Engineer: The target is the bacterial addiction module toxin RelE: MTNDTIKTVIWVNSAKEELLEFPEDVIDEIGYILYRVQINQNHPKIKPLKGFNGVFEIRSNYQTDTYRTIYAIKIDDTVYVLHAFKEKSPKGIKTPQQTIDLIQQRLQIAIQISQTRQS

The starting binder is a nanobody: EVQLVESGGGLVQPGGSLTLSCAASGFTFSSYGMAWYRQAPGKKRELVAYIRKSGTAYYMDSVKGRFTISRDNAKNSVYLQMNSLRAEDTAVYYCAKLAEGGIGLGEGDMDYWGQGTLVTVSS

Predicted structure:
């Protein structure tokens, strides 16, 4: 690997505020995992987000709750954090369509940000 | 006034051990996460280990199993025990405090830094 560049992070819309509402232990774990993403390292709690290309989720469990953080990395050399939310169903759930729509909207915003920075 | 003062750096042979200390003052130490970073010549500063205020620790892969971060809230201190040292561990080591409301563990997420302590691993 010749990549010695640390990717920057862009928080799309209210994504940072959404994440800051999580329990402190969750915030800290996500921060560590995001740092690994910034330096092109993997982590077991990262999974591709079904239905998207180049969009990933971090799942952090705390007590009986699951917290999800959605980010994109295939647009350019930046980590775009799109959305953070607490999972409403404890098992076998679909991501609600409203959440899917929000992620898609913020993904388009991230693409637009990238295009502006490249001009 | 926040101050972070590192100590314990020095010259050590490969395979050796060294303990770094960071004395903190000027803030409520027990309320914040603390990190060790390092910077080798010509390289970017990188995270080595992070310890939450609760004492839970995270390590970068390059140091897992060899380094241990710990904290003593009664002494306002954070430590880095470095074992099985290698030439690639040669760097200036920095103690850092996570900013209020900080999320990530990049340089911009830390609001105060120590002066650094040099660790040289050489035969």
């Amino acid at each position: 690997m010749t990549n010695d560049t640390i990717k920057t992070v862009i928080w799309v819309n209210s994504a940072k505020e959404e994440l800051l509402e999580f329990p402190e232990d969750v915030i800290d774990e996500i921060g560590y995992i995001l740092y690994r993403v910034q330096i092109n390292q993997n982590h077991p709690k990262i999974k591709p987000l079904k239905g998207f290309n180049g969009v990933f989720e971090i799942r952090s469990n705390y007590q009986t709750d699951t917290y999800r953080t959605i980010y994109a990395i295939k647009i350019d050399d930046t980590v775009y954090v799109l959305h953070a939310f607490k999972e409403k169903s404890p098992k076998g759930i679909k991501t609600p369509q409203q959440t899917i729509d929000l992620i898609q909207q913020r993904l388009q915003i991230a693409i637009q940000i990238s295009q502006t920075r490249q001009s | 006034e926040v101050q972070l003062v590192e100590s314990g750096g020095g010259l050590v042979q490969p395979g050796g051990s060294l303990t770094l200390s960071c004395a903190a003052s000027g803030f409520t130490f027990s309320s914040y996460g603390m990190a060790w970073y390092r910077q080798a010549p010509g390289k970017k500063r990188e995270l080595v280990a992070y310890i939450r205020k609760s004492g839970t620790a995270y390590y970068m892969d390059s140091v897992k199993g060899r380094f241990t971060i710990s904290r003593d809230n009664a002494k306002n201190s954070v430590y880095l025990q470095m074992n099985s040292l290698r030439a690639e561990d040669t760097a200036v080591y920095y103690c850092a405090k996570l900013a209020e409301g900080g999320i990530g563990l990049g340089e911009g997420d830390m609001d105060y830094w120590g002066q650094g302590t040099l660790v040289t691993v050489s035969s």

How does it sit?

Analyst: The structures and binding effects are all predictions, not measurements, and may be mistaken. Numbering runs sequentially along each chain. In CDR3, Ile103 nestles among target Trp11, Lys16, Leu19, Leu20 and Ile27, while Leu105 lies against target Gly31, Tyr32 and Tyr35. CDR2 faces the target's acidic Glu24, Asp25, Asp28 and Glu29, plus Tyr32. The framework meets target Tyr35, Arg36 and Ile39.

Engineer: What happens to binding if we mutate the binder's Leu98 to Lys and Leu105 to Met?

Analyst: It is predicted to improve, making this the running best. Lys98 brushes target Asp28, where leucine had no lasting contact, and Met105 keeps leucine's partners. Binder Tyr50 loses its hold on Asp28 while Tyr58 gains one. Complementary charge or methionine's flexibility may help.

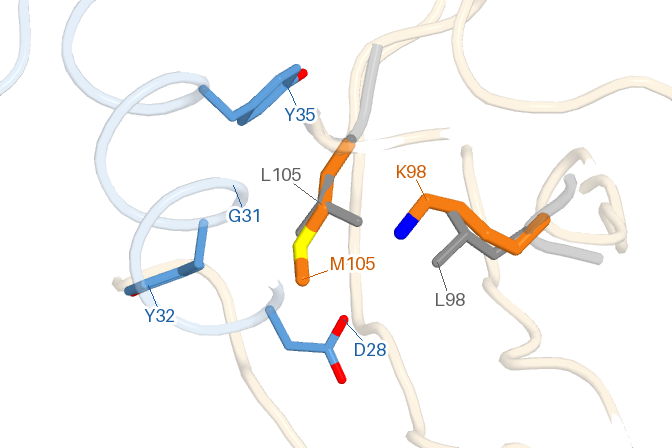
Leu98 to Lys and Leu105 to Met, old side chains gray and new orange, with target Asp28, Gly31, Tyr32 and Tyr35 in blue. Each close-up shows one of several predicted models, with close polar atoms joined by dashes; the text counts only contacts that most of the models share.

Engineer: Is it true that Tyr59 to Trp and Ile103 to Glu would leave binding unaffected?

Analyst: No, predicted binding drops sharply. Trp59 keeps the backbone hydrogen bond to target Tyr32. Glu103 forms a salt bridge with target Lys16 but loses Leu20 and Ile27, suggesting that a charge suits this greasy patch poorly.

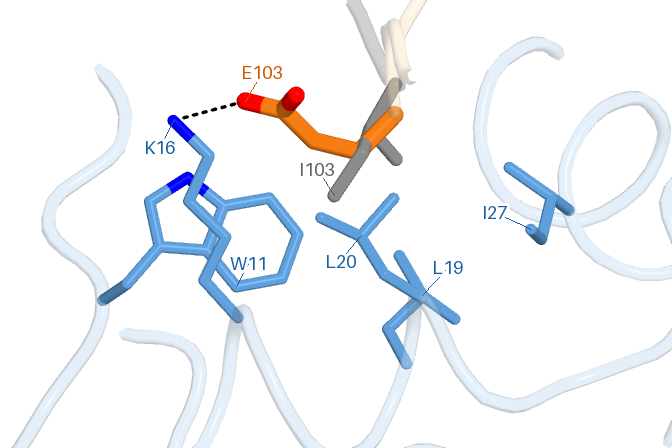
Ile103 to Glu, with target Trp11, Lys16, Leu19, Leu20 and Ile27.

Engineer: Will the target be bound less tightly after Arg52 to Thr and Lys53 to Thr?

Analyst: No, more tightly in the prediction, and both carry forward. Salt bridges to target Glu24, Asp25 and Asp28 disappear. Instead, Thr52 rests on Asp28, Thr53 hydrogen-bonds to Glu24, and binder Ser54 bonds to Asp25. Short polar groups may fit this acidic surface better than long charged ones.

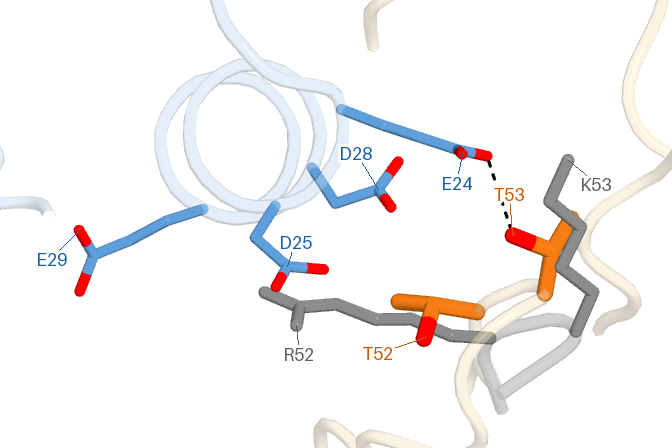
Arg52 to Thr and Lys53 to Thr, with target Glu24, Asp25, Asp28 and Glu29.

Engineer: What happens with Thr52 to Lys and Met105 to Tyr?

Analyst: Modelled binding gets much weaker. Lys52 makes a salt bridge with target Asp25, and Tyr105 bonds to the backbone of target Asp28. However, binder Ser54 loses its bond and Thr53 its packing, so the larger residues may unsettle CDR2.

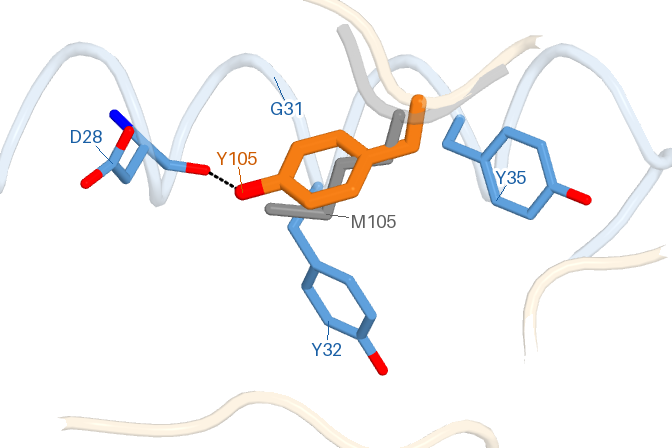
Met105 to Tyr, with target Asp28, Gly31, Tyr32 and Tyr35.

Engineer: Would Tyr58 to Met and Gly104 to His leave binding unaffected?

Analyst: No, it is expected to fall steeply. Met58 retains target Asp28, Glu29 and Tyr32, and His104 reaches target Val9 and Trp11, but binder Thr53 lets go of Glu24. Losing either the aromatic ring or glycine's freedom could be responsible.

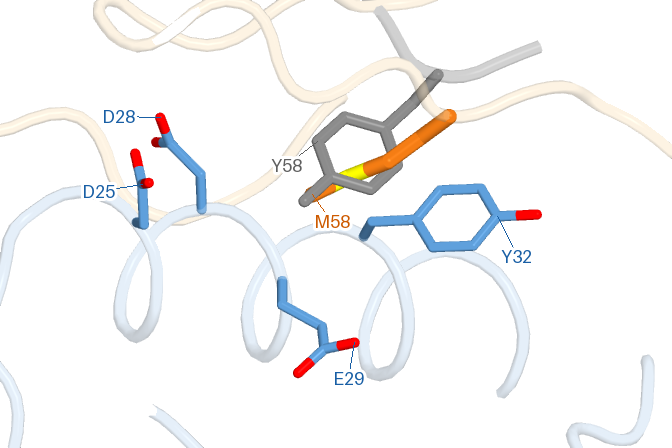
Tyr58 to Met, with target Asp25, Asp28, Glu29 and Tyr32.

Engineer: Will the target be held less tightly after Gly101 to Arg and Ile103 to Asn?

Analyst: Yes, less tightly, as computed. Arg101 only grazes target Leu20. Asn103 loses target Ile27 and puts a polar amide among largely hydrophobic neighbours, probably a poorer match than isoleucine.

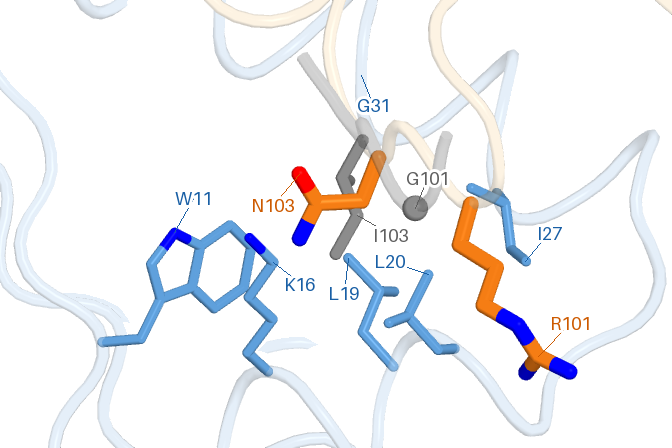
Gly101 to Arg and Ile103 to Asn, with target Trp11, Lys16, Leu19, Leu20 and Ile27.

Engineer: What if we go with Thr52 to His and Gly104 to Asn?

Analyst: Predicted binding weakens. His52 hydrogen-bonds to target Asp25 and Asp28, and Asn104 to target Gln38, but binder Thr53 loses Glu24. The new bonds may not repay that loss and the cost of stripping water from polar groups.

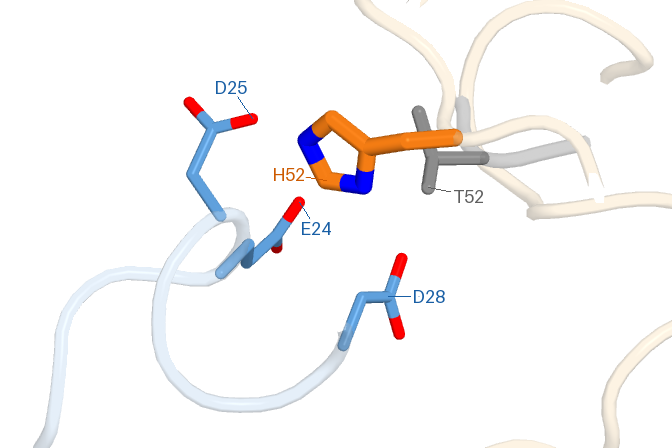
Thr52 to His, with target Glu24, Asp25 and Asp28.

Engineer: Is binding unaffected by Thr52 to Lys and Ile103 to Tyr?

Analyst: No, computed binding drops a long way. Tyr103 keeps target Trp11 and Lys16 but loses Leu19, Leu20 and Ile27. Lys52 still touches target Asp28, while binder Thr53 and Ser54 lose their hydrogen bonds. Both replacements may be too large.

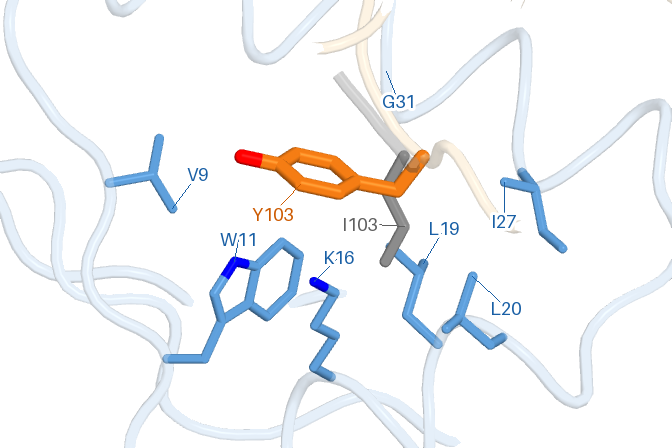
Ile103 to Tyr, with target Trp11, Lys16, Leu19, Leu20 and Ile27.

Engineer: Will binding be looser after Tyr50 to Met and Tyr59 to Phe?

Analyst: Yes, looser in the prediction. Met50 gives up tyrosine's light touch on target Asp28, while Phe59 preserves the backbone bond to target Tyr32. So small a contact change leaves the decline largely unexplained.

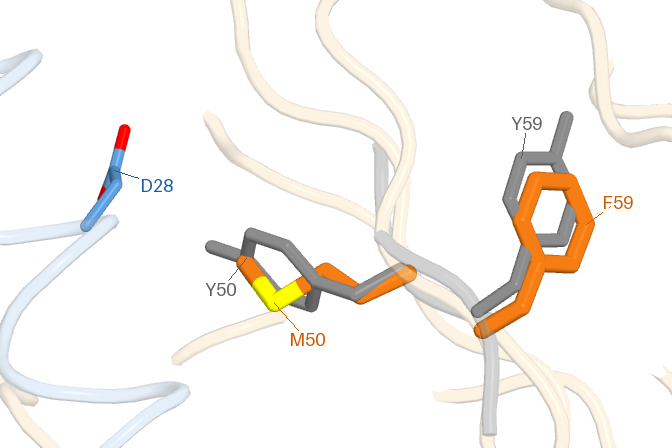
Tyr50 to Met and Tyr59 to Phe, with target Asp28.

Engineer: What happens to binding with Tyr50 to Arg and Ser54 to Tyr?

Analyst: It is predicted to get far weaker. Arg50 gains a salt bridge to target Asp28, but Tyr54 merely skims target Glu24 and Asp25, losing serine's hydrogen bond. A bulky ring may be unable to place its hydroxyl where serine does.

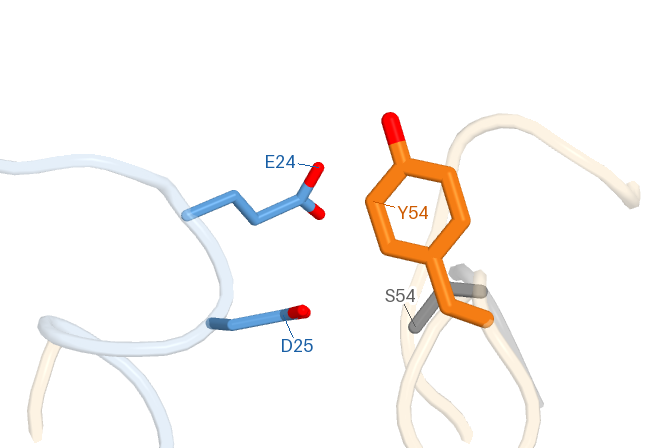
Ser54 to Tyr, with target Glu24 and Asp25.

Engineer: Is it true that Ile103 to Tyr and Gly104 to Ala would make no difference?

Analyst: No, modelled binding drops. This time Tyr103 holds the rest of its patch but loses target Trp11, and Ala104 only brushes target Gly31 and Gln38. In neither step does the flat ring cover everything that branched isoleucine does, which suggests shape matters.

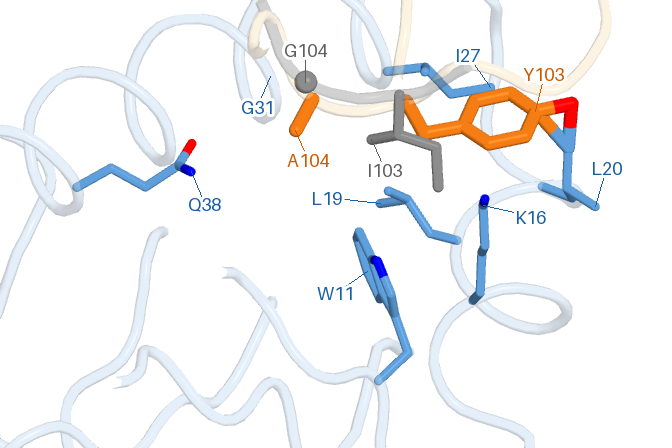
Ile103 to Tyr and Gly104 to Ala, with target Trp11, Leu19, Ile27, Gly31 and Gln38.

Engineer: Will the target be bound less tightly after Tyr50 to Arg and Thr53 to Ile?

Analyst: Yes, much less tightly, by prediction. Arg50 again pairs with target Asp28. Ile53 still leans on target Glu24 but has no hydroxyl to bond with it. That loss may hurt, though arginine could share the blame.

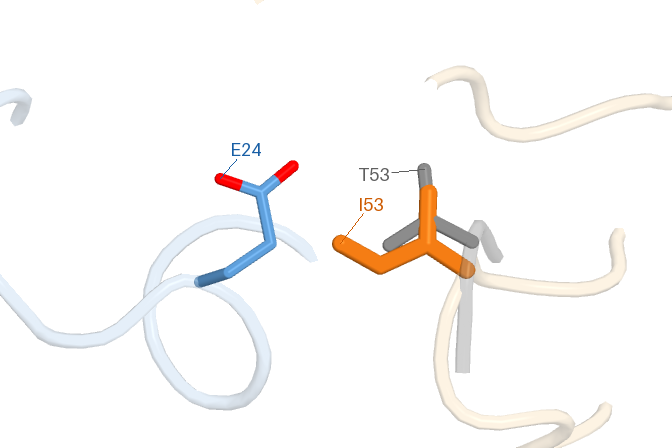
Thr53 to Ile, with target Glu24.

Engineer: What happens if we choose Thr53 to Tyr and Tyr58 to Asn?

Analyst: Computed binding weakens greatly. Tyr53 touches target Glu24 without a hydrogen bond, and the smaller Asn58 keeps target Tyr32 but loses Asp28 and Glu29. Binder Leu47 also loses its backbone bond to target Tyr35, so the disturbance seems to reach the framework.

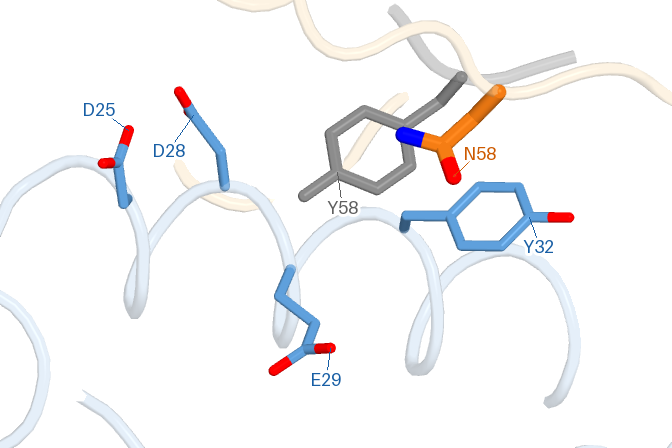
Tyr58 to Asn, with target Asp25, Asp28, Glu29 and Tyr32.

Engineer: Would Gly102 to Ala and Gly106 to Ala leave binding as it is?

Analyst: No, predicted binding rises, and this becomes the running best. Ala106 settles against target Tyr35, which glycine hardly reached. Position 102 has no stable target contact before or after. The added methyl groups may improve packing, stiffen the loop, or both.

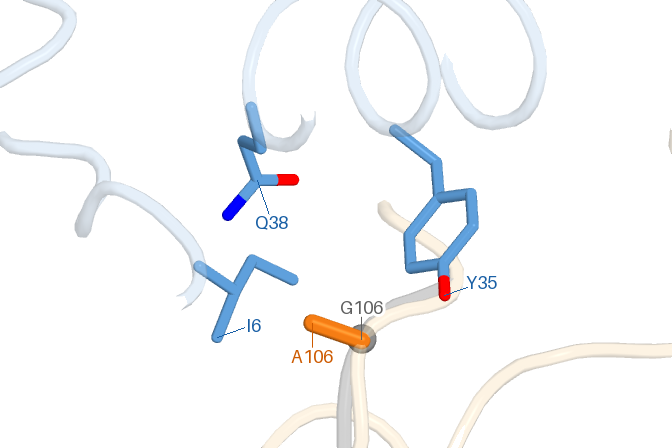
Gly106 to Ala, with target Ile6, Tyr35 and Gln38.

Engineer: Will the target be held less tightly after Tyr59 to Phe and Gly101 to Ala?

Analyst: No, about equally tightly as modelled, so the running best stands. Phe59 keeps the backbone bond to target Tyr32, which needs no side-chain hydroxyl from the binder. Ala101, like glycine, only grazes target Lys16 and Leu20.

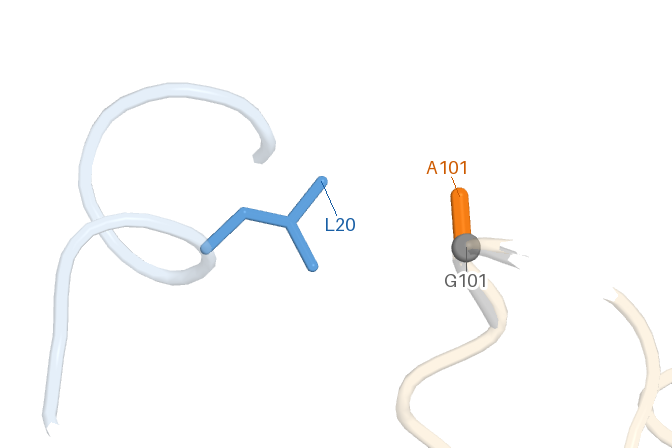
Gly101 to Ala, with target Leu20.

Engineer: What happens with Thr52 to Asn and Ala106 to Val?

Analyst: Nothing really; predicted binding is roughly unchanged, and neither mutation is kept. Asn52 adds hydrogen bonds to target Asp25 and Asp28 without displacing binder Thr53, and Val106 stays against target Tyr35. Both positions seem to tolerate modest side chains.

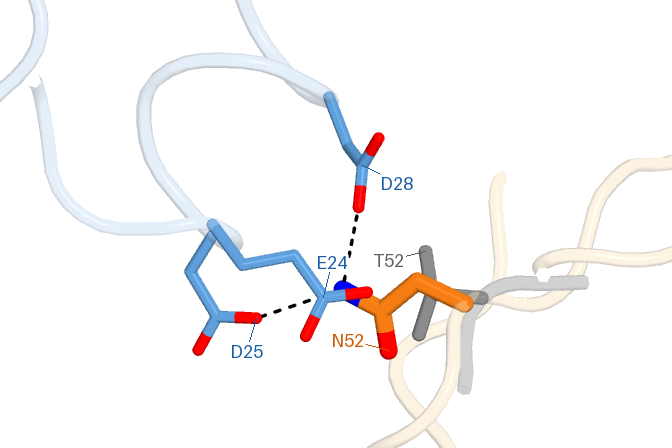
Thr52 to Asn, with target Glu24, Asp25 and Asp28.

Engineer: Which design comes out best overall?

Analyst: The one carrying Thr52, Thr53, Lys98, Ala102, Met105 and Ala106. It is predicted to bind far better than the start, with a confidently modelled interface: EVQLVESGGGLVQPGGSLTLSCAASGFTFSSYGMAWYRQAPGKKRELVAYITTSGTAYYMDSVKGRFTISRDNAKNSVYLQMNSLRAEDTAVYYCAKKAEGAIGMAEGDMDYWGQGTLVTVSS

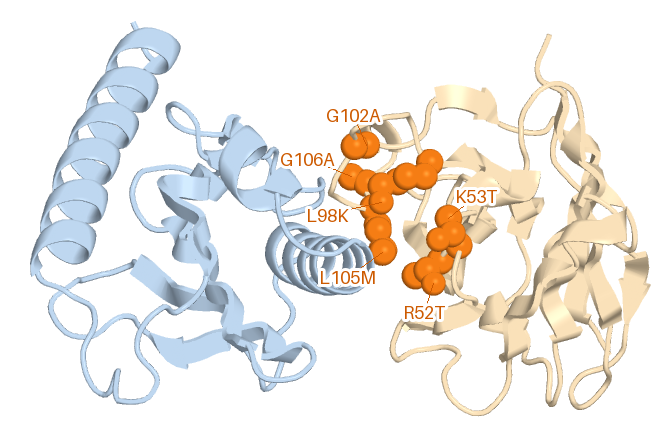
The final complex, target pale blue and binder pale orange, with side chains that differ from the start as orange spheres.

Engineer: So what does this target want from a binder?

Analyst: Every step pairs two mutations, so individual preferences are inferred. In CDR3, the predictions favor branched, hydrophobic Ile103 on the target's Trp11, Leu19, Leu20 and Ile27, with flexible Met105 and a small nonpolar residue at 106 against target Tyr35.

In CDR2, they favor short polar side chains at 52 to 54, with Thr53 bonding to target Glu24 and Ser54 to target Asp25, and aromatic Tyr58 spanning target Asp28, Glu29 and Tyr32. The binder also keeps backbone bonds from Leu47 and Tyr59, and a salt bridge from Asp61 to target Arg36.

They disfavor designs with polar or aromatic replacements at binder position 103, bulky residues at 52 to 54, or substitutions of Tyr50, Tyr58 or Gly104. An extra salt bridge, even to this acidic surface, appears a poor trade for a close fit.